# A minibinder for a DUF4367 domain-containing protein from Paenibacillaceae

Target: MDRPDYDKETPSTAQEPPVNVEESPTKADESLATQPPFVVPEGYQMVEANAFTVAVPVDWRIEKGYFQDFFYFLLNDKKIGETEILGWFDAETWKDFKPNHSEQTDFRQRDDLLAIQNGEVHLYSIRLIHTKPAAELDPDWRYDETRWYVTVKESGLSYGFLFSSEDVAESVMETILSSFRLNGAINGF

Starting binder: MTNEEKVRVYQKILTGLASLIAAMAASGEVSKEEVKEAKKIYNEVFVDYQDVYGDHLADIRRKELQ

Predicted starting complex, target first:
Amino acid sequence: MDRPDYDKETPSTAQEPPVNVEESPTKADESLATQPPFVVPEGYQMVEANAFTVAVPVDWRIEKGYFQDFFYFLLNDKKIGETEILGWFDAETWKDFKPNHSEQTDFRQRDDLLAIQNGEVHLYSIRLIHTKPAAELDPDWRYDETRWYVTVKESGLSYGFLFSSEDVAESVMETILSSFRLNGAINGF
Amino acid sequence: MTNEEKVRVYQKILTGLASLIAAMAASGEVSKEEVKEAKKIYNEVFVDYQDVYGDHLADIRRKELQ
Repeated sequence: MDRPDYDKETPSTAQEPPVNVEESPTKADESLATQPPFVVPEGYQMVEANAFTVAVPVDWRIEKGYFQDFFYFLLNDKKIGETEILGWFDAETWKDFKPNHSEQTDFRQRDDLLAIQNGEVHLYSIRLIHTKPAAELDPDWRYDETRWYVTVKESGLSYGFLFSSEDVAESVMETILSSFRLNGAINGF
Repeated sequence: MTNEEKVRVYQKILTGLASLIAAMAASGEVSKEEVKEAKKIYNEVFVDYQDVYGDHLADIRRKELQ
């Protein structure tokens, strides 16, 4: 881009301005619609949803679910993760919440993983242990999972990613979530 | 109704509610207080959904370990 500018009278480069501030609609566009190119880490592939873009390992198979932005993640035909249906996440309420037959064993704010351009969201990780319902006569079992919620600071709208803790290394989860960004679309569902 | 079927019904309801709330917020015709109340209702349904989701996971895990 040339800034040298056409100086002005021309716009070629230049001058900008708050240059770009004069373009009122660009405020909303700047925050959501006009973003730098998405960088895919080596060994990862892009998953482009309506509301967000994220990178997952190349050897994962991605199956679109029945709803917009709902995906299953499979490795060797085993489901190892999925996205969550959207929520209006309240972190103070979420600290006390857990699905039936589960226990929350860890809750952390992981904004340390976010790129600087993601300053509009918080990232939380939540570890859950699911166990056999107490009233069931079956042998004991458990299932450990890690959930990640990207929560928009202003609205509280949340995008969730759920992974089997036994099948997905935490470092892989961290790479996935570090790649997350919001697209410019309004998430209307 | 199975827990799997209940999960799917909740997902449809929540997806529809999220779309309606987004439209309310974007229109400028609905007060911030009304949008906030709608989000609270959404979250109450989401909590119920998570309970059914936990029941569904228990069903799946029971089958896998038998």

The structures and binding effects described here, however plausible, are computed predictions, and none has been measured.

## The target's aromatic patches and I85 loop

The first design makes two swaps in the binder, R8F and Y42F. R8 has no steady partner, while Y42 hydrogen-bonds to the target's L86 backbone and rests against G87 and W88. True or false, this design and the starting binder bind about equally?

False, it is predicted to bind better, and it becomes the template for further swaps. F8 meets target Y66 and F67, and F42 lies against G87 and F89. Burying more nonpolar surface probably helps, though either swap could be responsible.

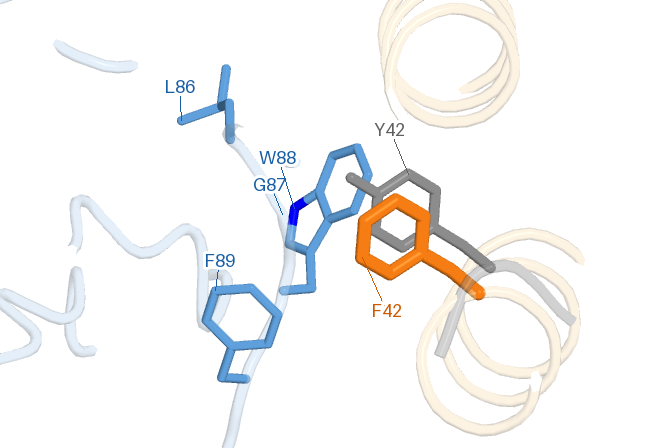
Y42F beside target L86, G87, W88 and F89, with the old side chain gray, the new one orange and target residues blue. In every panel, a dashed line is a polar contact in that particular model; a bond that most other predictions lack is treated as absent in the text.

R61K changes a residue late in helix 2 that leans on target W141 and Y143. Would you agree that this makes a better binder?

Yes, predicted binding improves, and K61 joins the template. Lysine touches the same rings, so the contacts leave the gain unexplained.

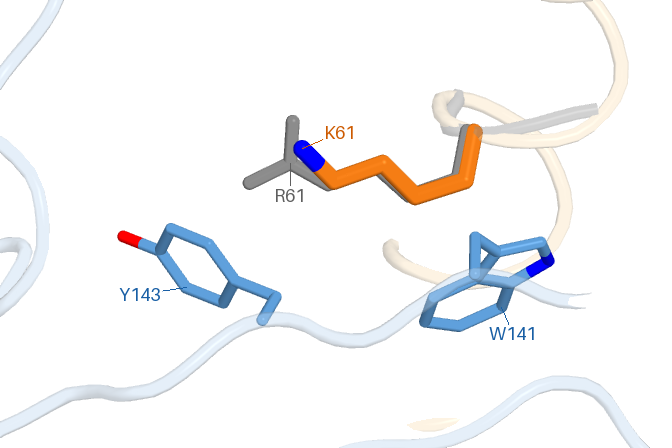
R61K beside target W141 and Y143.

In helix 1, Q11 touches target F67 and I85, and L14 touches I85. What's the verdict on Q11V with L14W?

Unfavourable, with far weaker predicted binding. W14 reaches target E84, I85 and L86 and bonds to the I85 backbone, but V11 loses I85, and binder T15, A18 and Y53 lose contacts too. The bulky indole may wedge the surfaces apart.

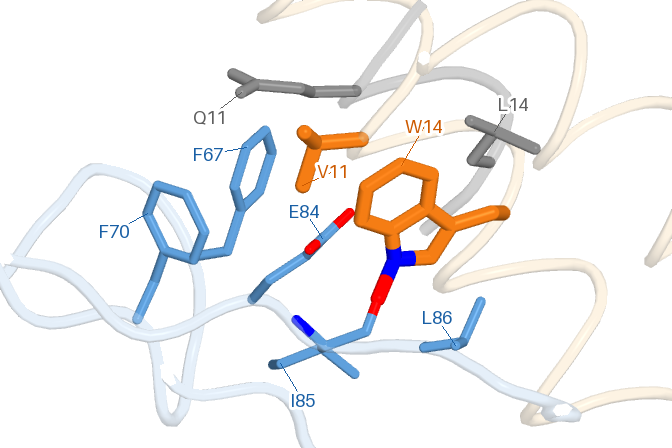
Q11V and L14W near target F67, E84, I85 and L86.

F42Y returns a hydroxyl to the ring resting on target G87. Is it true that binding stays about the same?

No, it is predicted to weaken. Y42 regains target W88 and the L86 backbone bond, yet stripping water from its hydroxyl may cost more than these repay.

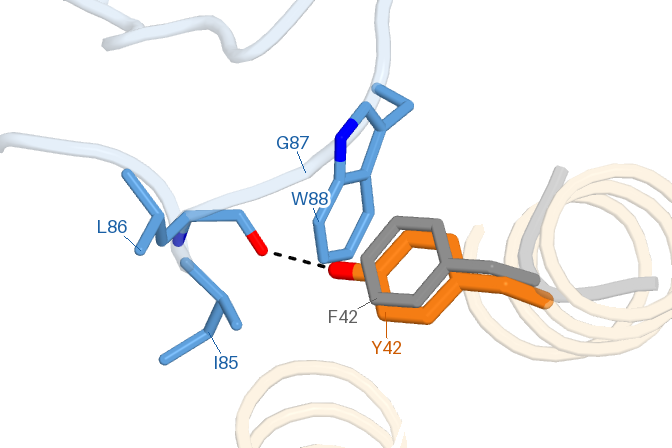
F42Y beside target L86, G87 and W88.

## Around the target's E84, N100 and R147

Now take F42W, Q50E and D51A. F42 touches target G87, Q50 bonds to R147 beside F97 and P99, and D51 bonds to the N100 backbone. A better binder, agree or disagree?

Disagree, modelled binding is worse. W42 adds target W88, and E50 forms a salt bridge with R147 but sits near the negative E84. That repulsion, or A51's near loss of target N100, may outweigh the gains.

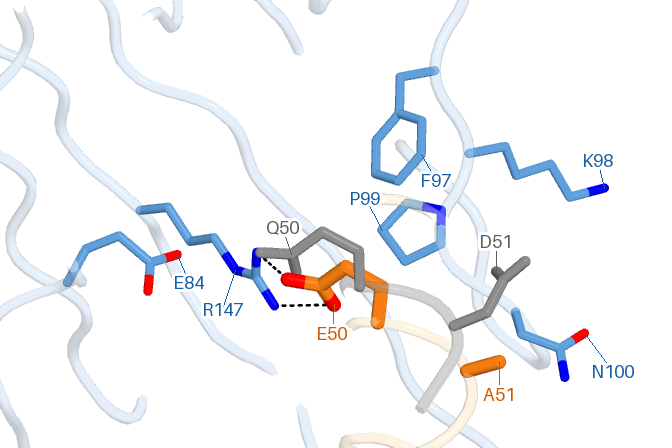
Q50E and D51A near target E84, N100 and R147.

F46 nestles against target E84, I85 and W94, while D55 bonds to N100 and H101. How would you judge F46Y with D55N?

Unfavourably, since computed binding weakens. Y46 adds hydrogen bonds to target E84 and Y149, while N55 loses H101. The lost bond or a buried hydroxyl could be the cost.

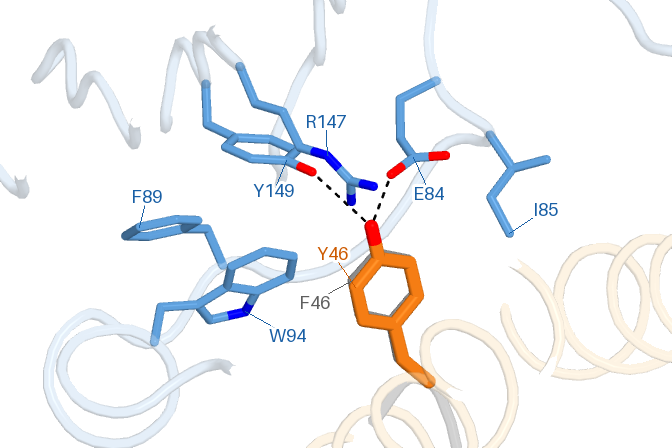
F46Y among target E84, I85, W94 and Y149.

Consider A22Q, Q50H and K61A. A22 touches target F189, Q50 meets F97, P99 and R147, and K61 spans W141 and Y143. True or false, this design roughly matches the template?

False, it is predicted to bind far worse. H50 bonds to target E84 and R147, but Q22 loses F189 and A61 loses Y143. Poorer packing at these separate sites is a plausible cause.

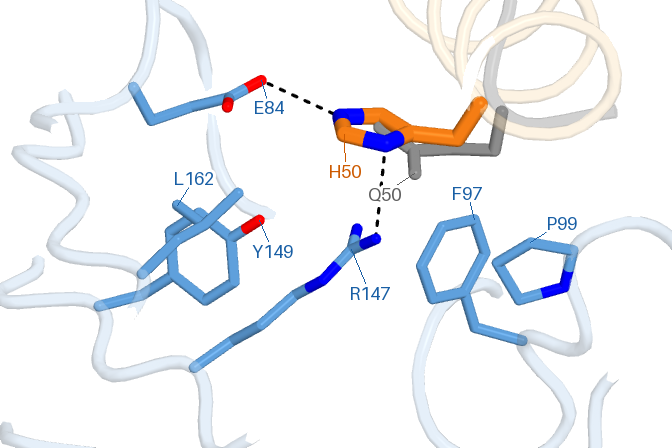
Q50H among target E84, F97, P99 and R147.

## Along the binder's second helix

K39Q and D51L replace a lysine lying on target W88 and the aspartate bonded to the N100 backbone. Do you agree that binding improves?

The prediction disagrees, giving weaker binding. Q39 keeps target W88, and L51 touches N100 without the hydrogen bond, whose loss may matter.

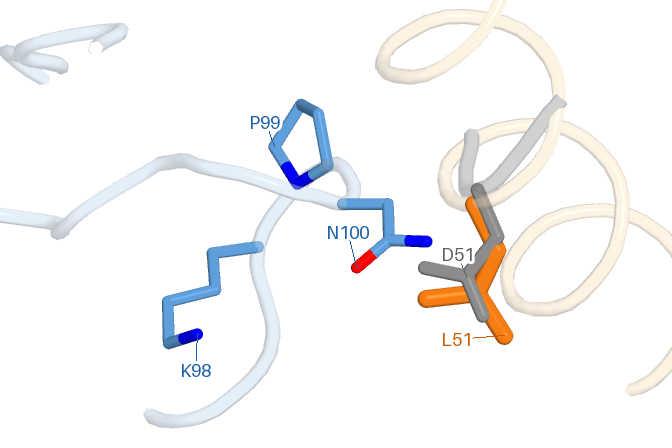
D51L beside target K98, P99 and N100.

K39 rests on target W88, while R62 pairs with E136 and touches D138. What's the verdict on K39G with R62K?

Unfavourable, as predicted binding drops. K62 keeps both partners, but G39 only grazes target W88. Glycine gives up packing and may also loosen the helix.

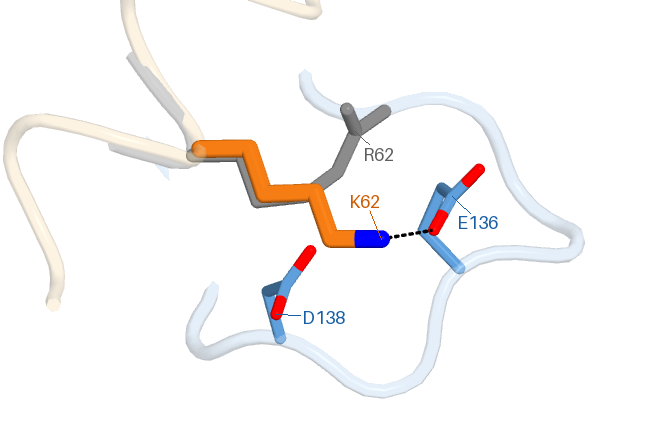
R62K beside target E136 and D138.

Y49K replaces a ring that just brushes target E84 and I85, and K61M replaces the lysine on W141 and Y143. About equal binding, true or false?

False, predicted binding is far worse. The complex cannot be modelled reliably, so there are no trustworthy contacts to explain why.

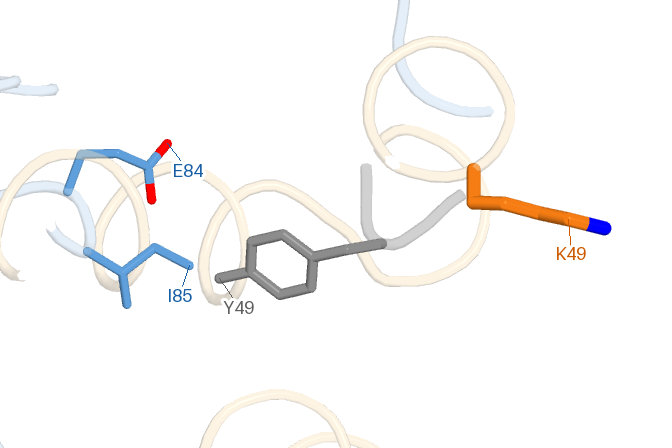
Y49K near target E84 and I85, with the variant laid onto the template's pose.

F8Y and K61R alter the residues on two aromatic pairs of the target, Y66 with F67 and W141 with Y143. Would you agree that this beats the template?

No, it is expected to bind worse. Y8 loses target F67, while R61 adds a bond to the R142 backbone and a salt bridge with E166. Arginine already ranks below lysine here, so tyrosine's share is uncertain.

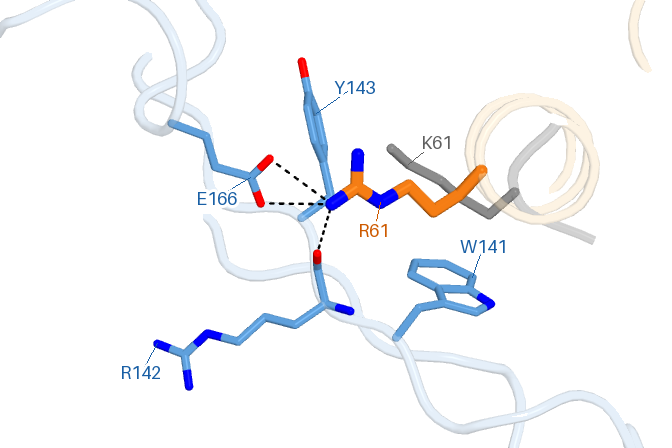
K61R among target W141, R142, Y143 and E166.

Q50 bonds to target R147 beside F97 and P99, and D51 holds the N100 backbone. How do Q50E and D51K fare?

Unfavourably, with weaker modelled binding. K51 holds target N100 through a backbone hydrogen bond, and E50 pairs with R147 but loses F97. Repulsion from target E84 is again a suspect.

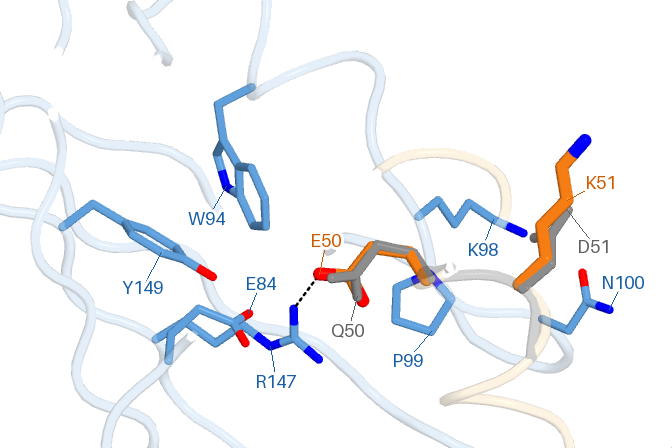
Q50E and D51K near target E84, N100 and R147, with the template laid onto the new pose.

## Around the target's W88, W94 and F189

Now consider A22L, V47F and Y53K. A22 touches target F189, V47 scarcely reaches T93, and Y53 bonds to E82. True or false, binding hardly changes?

False, it is predicted to improve, and all three swaps enter the template. L22 spans target W88, L157 and F189, F47 reaches W94 and F97, and K53 forms a salt bridge with E82, though near the positive R147. Fuller hydrophobic packing and the charge pair may both contribute.

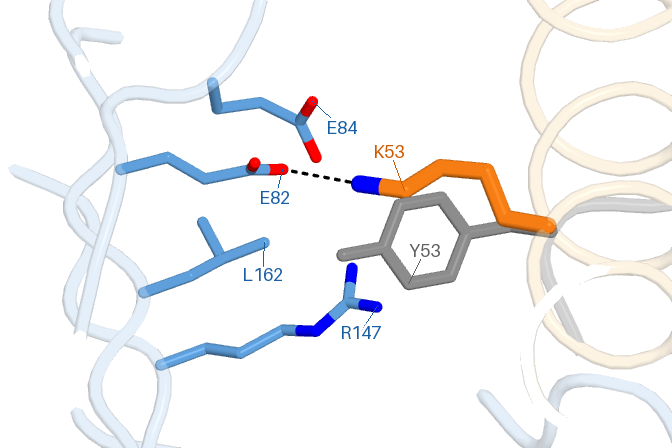
Y53K near target E82, E84 and R147.

Take K12V, F46L and Q50W. K12 touches target F67, F46 meets E84, I85 and W94, and Q50 now bonds to both E84 and R147. A stronger binder, agree or disagree?

Disagree, computed binding is weaker. V12 keeps target F67, but L46 retains only W94, and W50 gains aromatic neighbours while losing R147. Leucine may underfill its site, and tryptophan may be unable to bridge the charges.

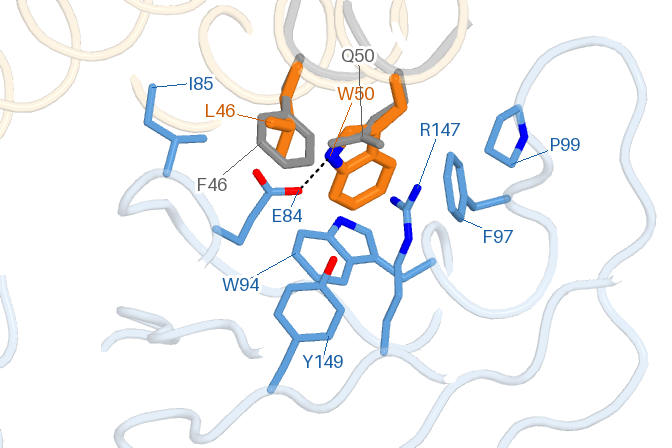
Q50W and F46L among target E84, I85, W94, F97 and R147.

L22 covers target W88, L157 and F189, N43 skims W88, and F47 lies on W94 and F97. What's the verdict on L22Y, N43V and F47S?

Unfavourable, with lower predicted affinity. Y22 trades target W88 for a bond to N187, V43 and S47 make only glancing contact, and binder A25 and A26 leave target F189. Lost hydrophobic packing is the likely cost.

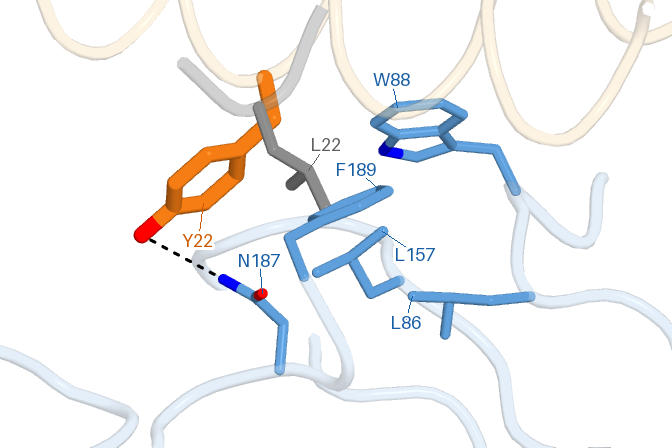
L22Y near target W88, L157, N187 and F189.

K12P, N43Y and F46W change the lysine on target F67, the asparagine skimming W88, and the ring against E84, I85 and W94. Is it true that this design and the template bind about equally?

No, it is predicted to bind far worse. Y43 bonds to the target's W88 backbone, W46 exchanges I85 for F97, and binder F8 loses F67. Proline may distort helix 1, and tryptophan may fit poorly.

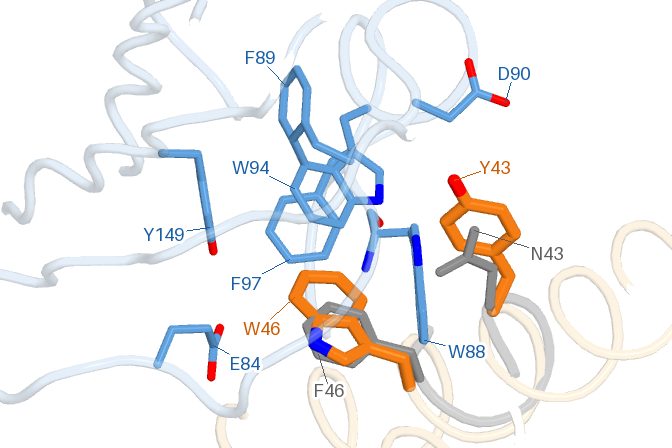
F46W and N43Y near target E84, W88, W94 and F97.

## The whole interface

The best design carries R8F, A22L, Y42F, V47F, Y53K and R61K. Its interface is confidently modelled, and it is predicted to bind far better than the starting binder.

Its sequence: MTNEEKVFVYQKILTGLASLILAMAASGEVSKEEVKEAKKIFNEVFFDYQDVKGDHLADIKRKELQ

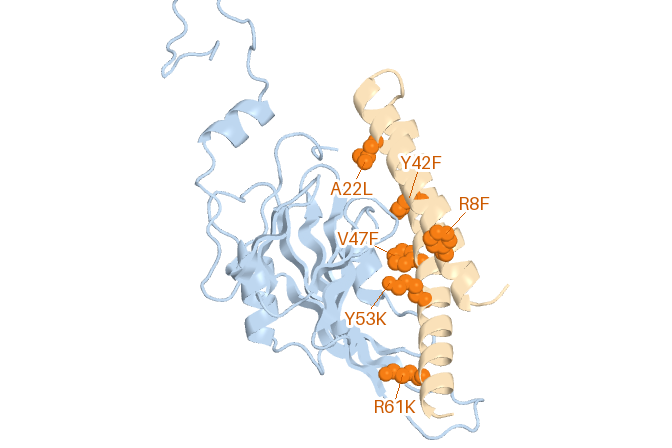
The whole complex, with the target pale blue, the binder pale orange and side chains that differ from the start as orange spheres.

So what does this target want? The predictions favour nonpolar side chains on its hydrophobic patches: binder F8 on target Y66 and F67, L22 by W88 and F189, F42 on G87, and F46 and F47 around W94. They favour polar partners elsewhere, with binder Q50 between target E84 and R147, K53 at E82, and D51 and D55 at N100, while K61 lies across W141 and Y143.

Only phenylalanine over tyrosine at 42 and lysine over arginine at 61 rest on single swaps. More tentatively, the predictions discourage tryptophan at 14, replacing F46, glutamate at 50, and proline or glycine within the helices. An extra hydrogen bond or salt bridge is no guarantee of better predicted binding.